The target is a YfcL family protein from Aliamphritea.

Target sequence: MTDYHTYAETVYQQLLNMEANASSEQLFTYSYLLGHISLISSAEGNTSEEFISSVEQSLEDAFKVDYLEDEDKADILSVWQQLNTAG

Starting minibinder sequence: SKEAKEVFRLLYSAVAPDKEERNDRIFRASFGLLVRYIASTGIESIKDFIEKLDADEVLEFYKETAAFNESLLEEYKDDLEFIIKKLKKAYAAQ

This is the structural model for those sequences.
């Protein structure tokens, strides 16, 4: 079982690797997600499940108020799912 | 929104050299925090948004989040100021 901060670091590094090969359209999606991951990475937690739940809650809250198209939200969630399949 | 993505494209191009030269976690995190802020604000006028953009307002926005850690957000302030300055300079040069 991976702890909170070890998992957060894994996800962060994977996102940076994806950014290196990103199209201009993908850069917005990756950068937006990087903001959520960076903030939650600095919070306290014990388990990878807590990290995942916190990021998902942060995205859910943001999707209620952010000026994002449905396609943008789908793209962000798809990338988030990719990041979690490694775990 | 169309406006948020336009500001993002200008921002990304404005700091692209710095992102390649500065491969540190705080700088990249600060960039991501600004991108999320841009998406959250409901930009009506790109000019007004960029001219009024200020690191303290960005940090204040994040102080309201459930996962807030104020001491860590202050670590981002210098890099946010730098990144915002680059954006404003790029906008003025258009």
């Amino acid at each position: 079982m991976t702890d909170y901060h070890t998992y957060a670091e894994t996800v962060y590094q994977q996102l940076l690797n994806m950014e290196a090969n990103a199209s201009s359209e993908q850069l917005f999606t990756y950068s937006y997600l990087l903001g959520h991951i960076s903030l939650i990475s600095s919070a306290e937690g014990n388990t990878s499940e807590e990290f995942i739940s916190s990021v998902e809650q942060s995205l859910e809250d943001a999707f209620k108020v952010d000026y994002l198209e449905d396609e943008d939200k789908a793209d962000i969630l798809s990338v988030w799912q990719q990041l979690n399949t490694a775990g | 929104s169309k406006e948020a993505k336009e500001v993002f494209r200008l921002l990304y191009s404005a700091v692209a050299p710095d992102k390649e030269e500065r491969n540190d976690r705080i700088f990249r995190a600060s960039f991501g925090l600004l991108v999320r802020y841009i998406a959250s604000t409901g930009i009506e006028s790109i000019k007004d948004f960029i001219e009024k953009l200020d690191a303290d307002e960005v940090l204040e926005f994040y102080k309201e989040t459930a996962a807030f850690n104020e001491s860590l957000l202050e670590e981002y302030k210098d890099d946010l100021e730098f990144i915002i300055k680059k954006l404003k300079k790029a906008y003025a040069a258009q």

All structures and binding outcomes here are computed predictions, untested by experiment.

## Trial 1: Positions 29, 33 and 67

The starting design is our first reference, the best design so far, and receives A29E, L33P and A67G. In the binder's helix 3, A29 grazes target S38 and L33 packs against target G35, while binder loop residue A67 brushes target I40 and A43. This variant is predicted to bind more weakly than the reference.

P33 meets target L39, but E29 and G67 make no lasting contact. Proline lacks a backbone NH and may distort this central helix, although the other substitutions could contribute.

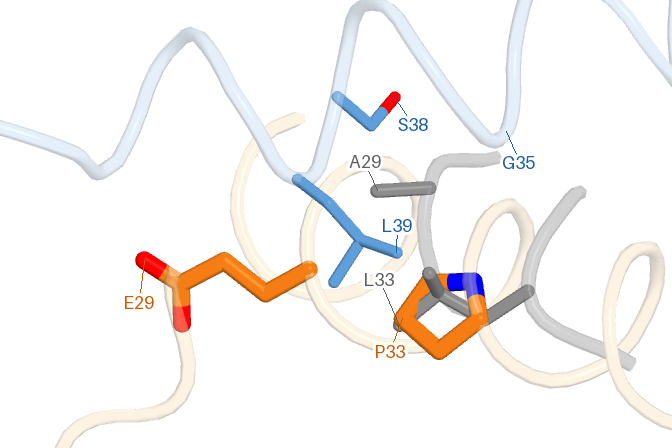
L33P and A29E near target G35, S38 and L39, with old side chains gray, new ones orange and target residues blue. Dashes in these pictures mark polar contacts in a single prediction; the text follows the consensus of the predictions, so the two can differ.

## Trial 2: Positions 8 and 28

The substitutions are F8L and R28M. F8, in helix 1, lies against target L27, F28 and S31, and R28, in helix 3, against target L16. In the model, this variant engages the target far less strongly than the reference does.

L8 reaches only target F28, and M28 shifts to target Y12. Leucine is hydrophobic but probably too small to replace the ring. Losing arginine's charge may also matter.

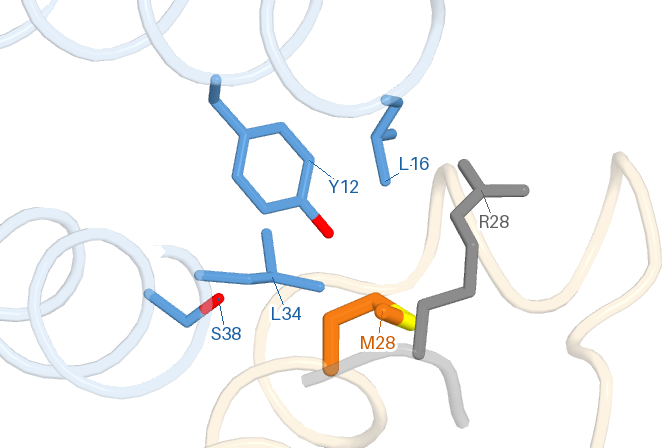
R28M with target Y12, L16, L34 and S38.

## Trial 3: Positions 12 and 36

Next come Y12F and R36K. Binder Y12, in helix 1, rests on target L27. R36, in helix 3, packs against target Y32 and H36 and hydrogen-bonds to the histidine. Predicted binding is weakened relative to the reference.

F12 keeps target L27 and adds E19. K36 touches target H36 and L39 but gives up Y32 and the hydrogen bond, and binder F8 loses part of its packing. These losses plausibly outweigh the gains.

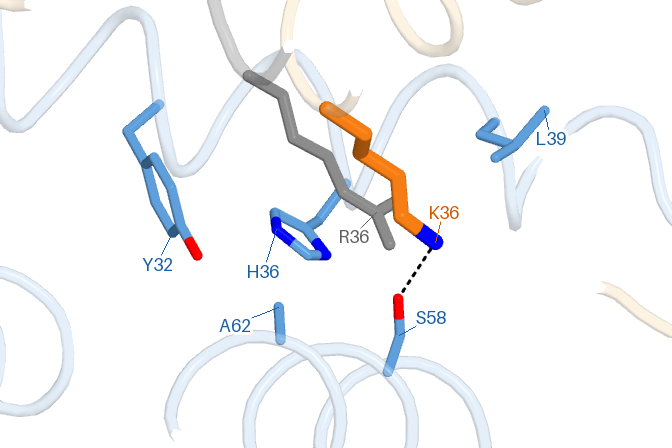
R36K with target Y32, H36 and L39.

## Trial 4: Positions 8, 28 and 35

This trial combines F8Y, R28V and V35S. Binder F8 covers target L27, F28 and S31, R28 touches target L16, and V35, in helix 3, sits against target F28, S31 and Y32. The computed verdict is a severely impaired binder.

No reliable pose emerges, so new contacts cannot be read. Both Y8 and S35 bring hydroxyls to a largely nonpolar patch, where burying them could be costly.

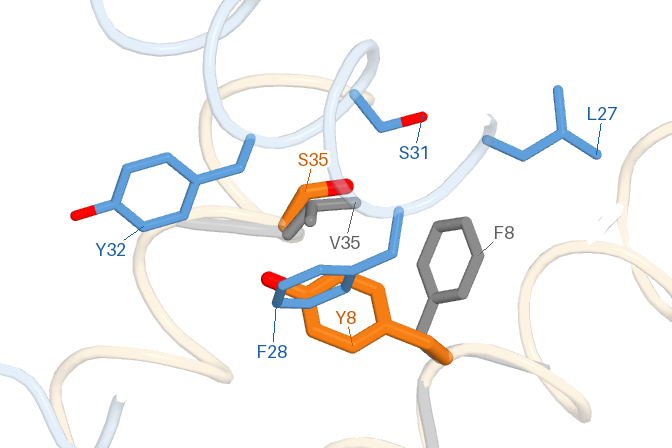
F8Y and V35S laid onto the reference pose, with target L27, F28, S31 and Y32.

## Trial 5: Positions 12 and 39

Here the binder takes Y12M and A39R. Its Y12 touches target L27, while A39, in helix 3, packs against target Y32 and forms a backbone-to-backbone hydrogen bond with target Y67. This binder is expected to bind much more weakly than the reference.

The model cannot place it with confidence. Arginine may not fit where the backbones approach so closely, though the loss of the ring at binder position 12 cannot be excluded as a cause.

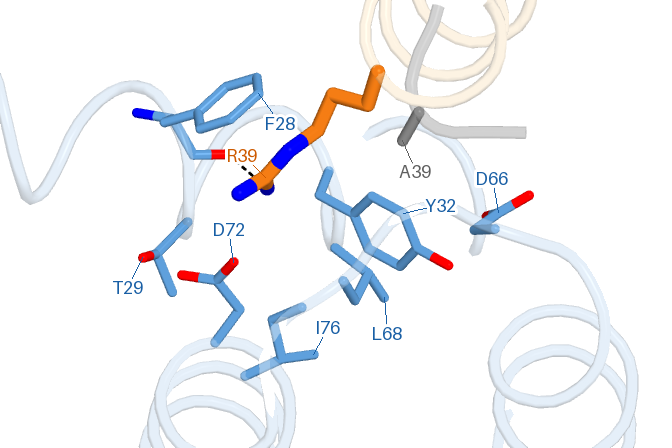
A39R with target F28, Y32, D66 and L68.

## Trial 6: Positions 32 and 33

G32L and L33F alter neighbours in helix 3. Binder G32 skims target S31, L34 and G35, and L33 packs against target G35. The variant is modelled as engaging the target far less strongly than the reference.

L32 contacts target G35, H36 and L39, and F33 also meets L39. The pose shifts, and binder S1 loses its backbone hydrogen bond to target Y67. Facing glycines let helices pack closely, so added bulk probably forces them out of position.

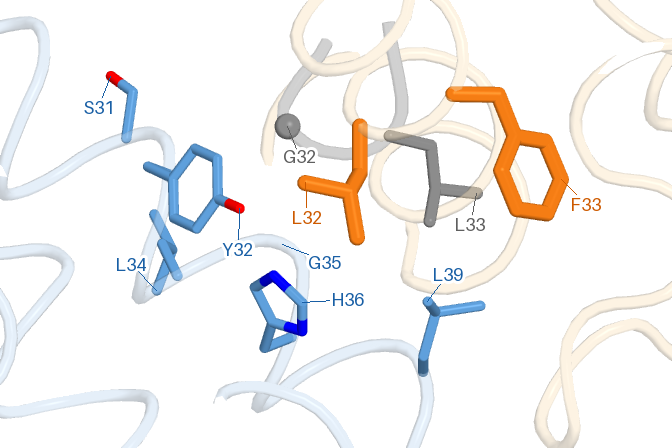
G32L and L33F with target S31, L34, G35, H36 and L39.

## Trial 7: Positions 5, 8 and 25

The substitutions are K5R, F8N and R25F. K5, in helix 1, packs on target F28 and forms a salt bridge with D72. Binder F8 covers target L27, F28 and S31. R25, in helix 3, pairs with target E9 and leans on target Y12. Predicted binding falls sharply relative to the reference.

R5 preserves the lysine's contacts. N8 only grazes target F28, and F25 touches target Y12 and S41 but cannot form a salt bridge. Lost hydrophobic cover and lost charge pairing are both likely costs.

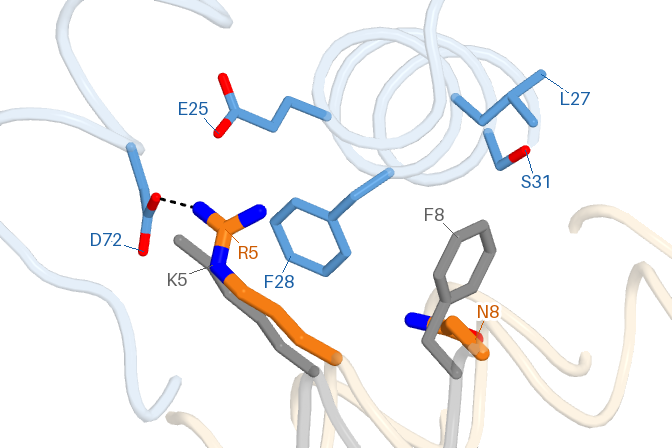
K5R and F8N with target L27, F28, S31 and D72.

## Trial 8: Positions 8 and 33

F8G removes the ring lying on target L27, F28 and S31, and L33M replaces the leucine against target G35. The prediction is a greatly impaired binder.

G8 makes no steady contact, and M33 moves to target L39. Methionine is a conservative replacement, so the vacated space at position 8 is the likelier cause.

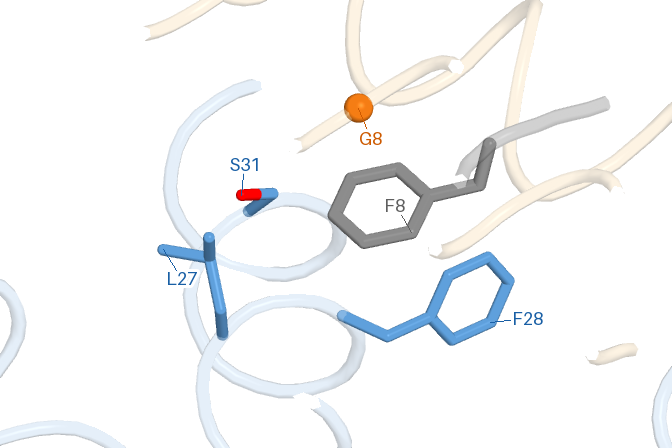
F8G with target L27, F28 and S31.

## Trial 9: Positions 36, 42 and 65

This trial introduces R36I, G42K and T65S. Binder R36 packs against target Y32 and H36, hydrogen-bonding to the latter. In the binder's loops, G42 brushes target Y67 and T65 brushes target L39. This binder is predicted to bind far more strongly than the reference.

I36 packs against target Y32, G35 and H36, K42 lies on target Y67, and S65 has no steady contact. Binder A29 and A39 gain packing on target S38 and L68, respectively. A compact hydrophobic side chain may seat helix 3 more snugly, while lysine's methylenes can cover a tyrosine ring. No substitution is isolated here, and all three carry forward into the new reference.

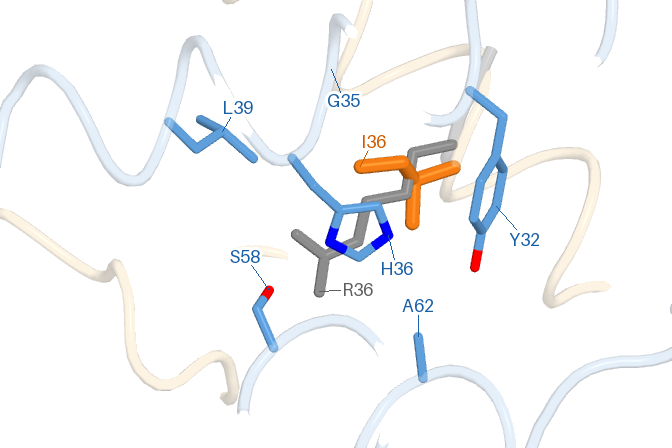
R36I with target Y32, G35 and H36.

## Trial 10: Positions 25 and 36

R25K changes the residue touching target E9 and Y12, and I36R restores arginine against target Y32, G35 and H36. The variant's modelled engagement is weaker than the reference's.

K25 keeps the salt bridge and packing. R36 regains the hydrogen bond to target H36 but trades Y32 for L39, and the recent contacts of binder A29 and A39 disappear. This suggests that close fit matters more than that hydrogen bond.

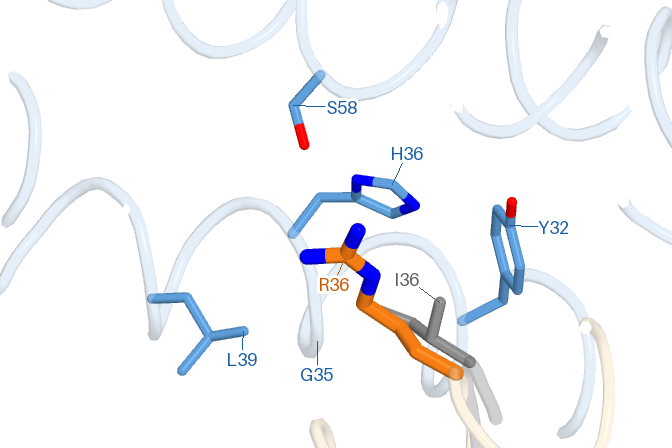
I36R with target Y32, G35, H36 and L39.

## Trial 11: Positions 25, 27 and 36

Now I36R accompanies R25L and F27Y. Binder I36 sits on target Y32, G35 and H36, R25 contacts target E9 and Y12, and F27, in helix 3, has no steady target partner. Computed binding is greatly weakened relative to the reference.

R36 keeps the isoleucine's partners, and Y27 stays out of contact. L25 packs on target Y12, S38 and S41 but forfeits the salt bridge. The larger drop than in trial 10 is consistent with position 25 needing a positive charge.

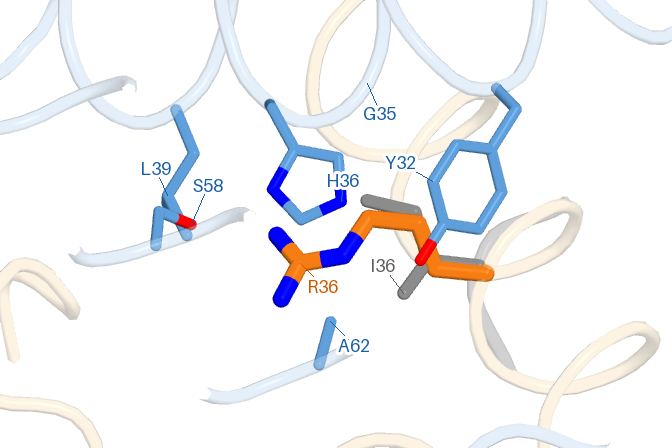
I36R with target Y32, G35 and H36.

## Trial 12: Positions 36 and 67

I36R is paired with A67E. Binder I36 contacts target Y32, G35 and H36, and A67 now packs against target L39. The predicted verdict is an impaired binder.

R36 retains those partners and hydrogen-bonds to target H36. E67 meets target I40 but sits near D61, where like charges may repel. Every return to arginine has fared worse, which points toward isoleucine at position 36, although each came with other substitutions.

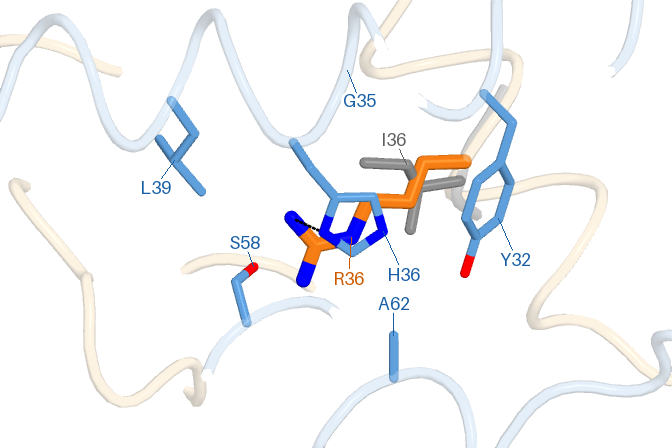
I36R beside target Y32, G35, H36 and L39.

## Trial 13: Positions 39 and 72

The substitutions are A39S and L72V. Binder A39 packs on target Y32 and L68 and makes the backbone hydrogen bond with Y67. L72, in helix 6, grazes target S42. This binder is expected to bind less tightly than the reference.

S39 keeps the alanine's contacts, while V72 loses touch with the target. The contacts explain little, though a hydroxyl may suit this snug site less well than a plain methyl.

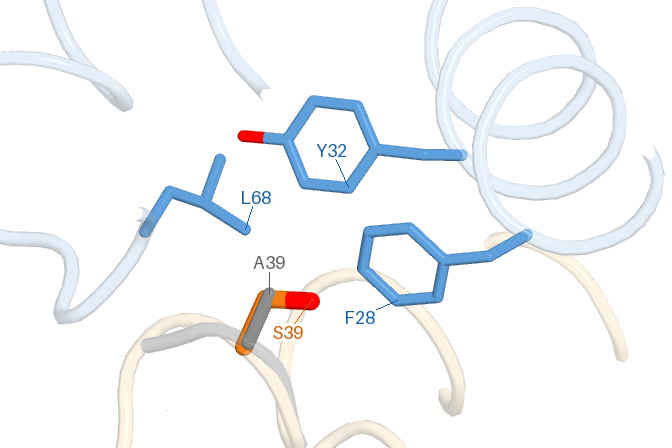
A39S with target F28, Y32 and L68.

## Trial 14: Positions 46 and 66

I46L lies in helix 4 and A66S in a loop. Neither original residue touches the target steadily. The variant is predicted to engage the target more strongly than the reference does.

L46 remains out of contact, and S66 only brushes target I40 and S58. Elsewhere, binder R22 gains a hydrogen bond involving the backbone with target Y12, packing on L16 and a salt bridge with E19. The benefit may be indirect, through a small adjustment of the binder's fold. Both substitutions join the reference.

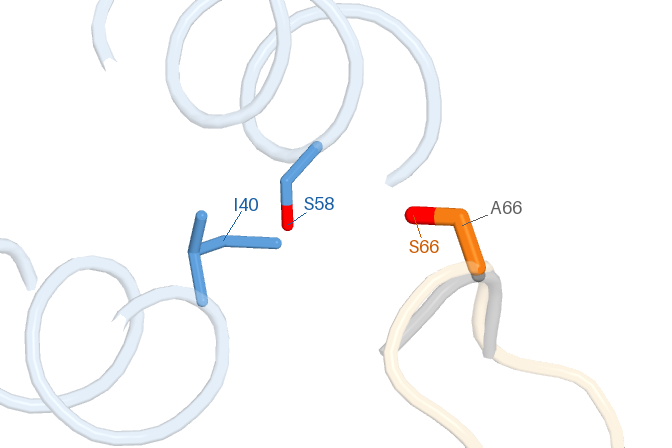
A66S with target I40 and S58.

## Trial 15: Positions 29, 32 and 62

This trial makes A29L, G32N and Y62F. Binder A29 packs on target S38, G32 skims target G35, and Y62, in helix 5, rests on target L39. Modelled binding is weakened relative to the reference.

L29 keeps target S38, N32 presses on target L34 and G35, and F62 only grazes target L39. Binder R22 loses its new contacts. As in trial 6, extra bulk may crowd the closely packed helices.

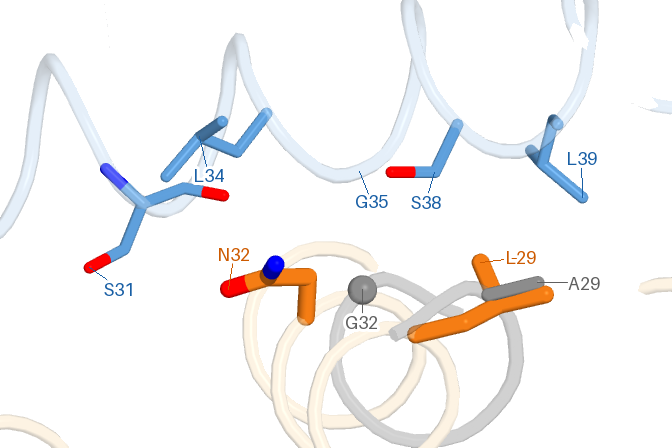
A29L and G32N with target L34, G35 and S38.

## Trial 16: Positions 54 and 68

D54S and F68L change binder loop residues that have no steady target contact. The computed verdict is a poorer binder than the reference.

S54 stays out of contact, while L68 reaches target L39. However, binder R22 loses its hold on target Y12 and L16. The original residues may support the binder's own structure, but the contacts do not settle this.

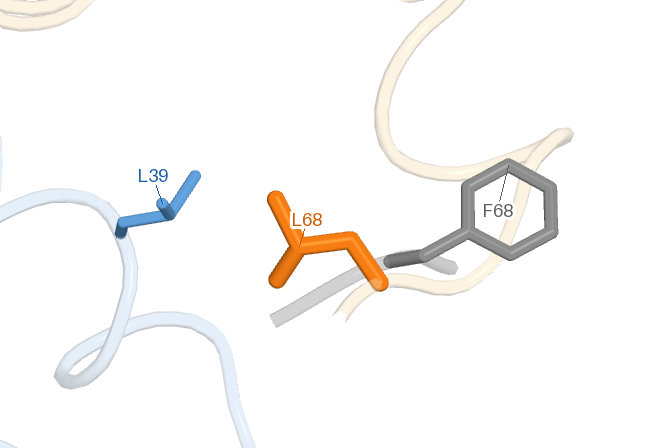
F68L with target L39.

## Trial 17: Positions 41, 62 and 68

The substitutions are T41V, Y62F and F68L. Binder loop residue T41 brushes target Y67, Y62 packs on target L39, and F68 has no steady partner. This binder is predicted to bind more weakly than the reference.

V41 still only brushes target Y67, and both F62 and L68 pack on target L39. Binder R22 again loses target Y12 and L16. The shared F68L is a suspect, and more packing on target L39 does not appear to compensate.

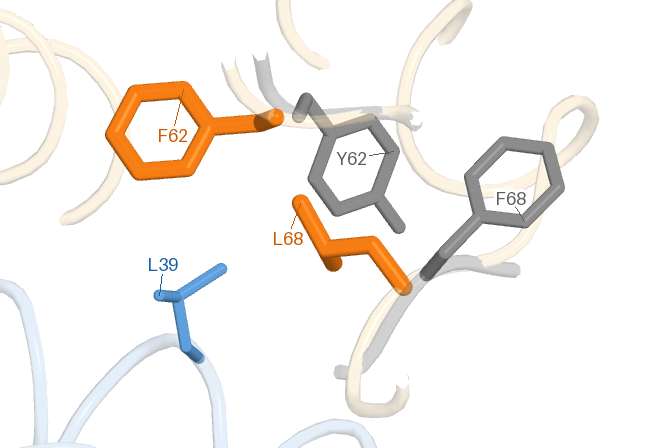
Y62F and F68L with target L39.

## Trial 18: Positions 8, 67 and 76

F8W, A67L and Y76L are made together. Binder F8 covers target L27, F28 and S31, A67 packs on target L39, and Y76, in helix 6, grazes target L39 and S42. In the model, this variant engages the target far less strongly than the reference.

W8 keeps target L27 and F28 but loses S31, L67 moves against the charged target D61, and L76 only brushes target L39. Tryptophan may be too large for a site that fits phenylalanine, and leucine is a poor partner for aspartate.

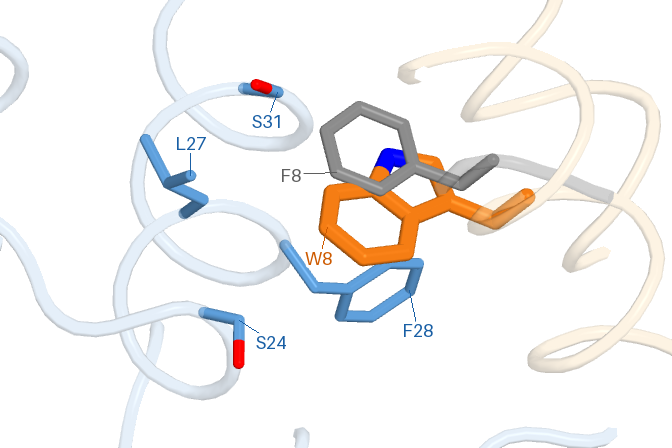
F8W with target L27, F28 and S31.

## The final design

The best design comes from trial 14 and carries R36I, G42K, I46L, T65S and A66S. It has a confidently modelled interface and is predicted to bind far more strongly than the starting design.

Final sequence: SKEAKEVFRLLYSAVAPDKEERNDRIFRASFGLLVIYIASTKIESLKDFIEKLDADEVLEFYKESSAFNESLLEEYKDDLEFIIKKLKKAYAAQ

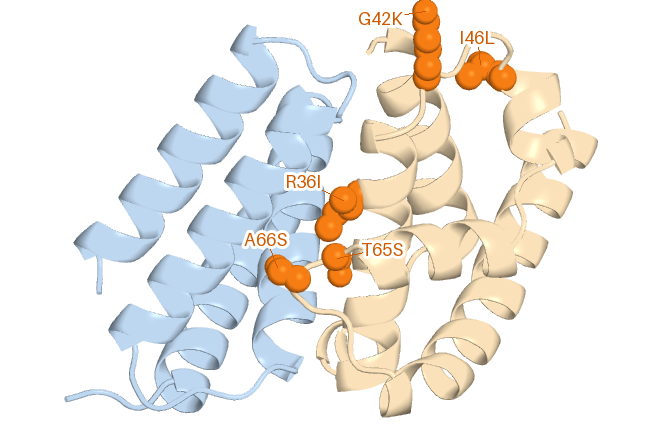
The final complex, with the target pale blue, the binder pale orange and side chains that differ from the start as orange spheres.

## What the target wants

Substitutions came in groups, so preferences at single positions are inferences. The predictions favor phenylalanine at binder position 8, over target L27, F28 and S31. Every variant with a smaller, larger or more polar residue there fared much worse. Along helix 3, they favor compact hydrophobic residues, V35 and I36, against target Y32, and small residues at binder positions 29, 32 and 39, where the chains approach closely.

Around this core, the favored design pairs positive side chains with acidic ones: binder K5 with target D72, R22 with E19, and R25 and R28 with E9. Binder Y12 contacts target E19 and L27, while binder L33, Y62 and A67 cover target L39. Target Y67 takes packing from binder K42 and backbone hydrogen bonds from binder S1 and A39.

The predictions argue against proline or added bulk in the close-packed part of helix 3, hydroxyls at binder positions 35 and 39, loss of the positive charge at 25, and an acidic or bulky residue at 67, near target D61.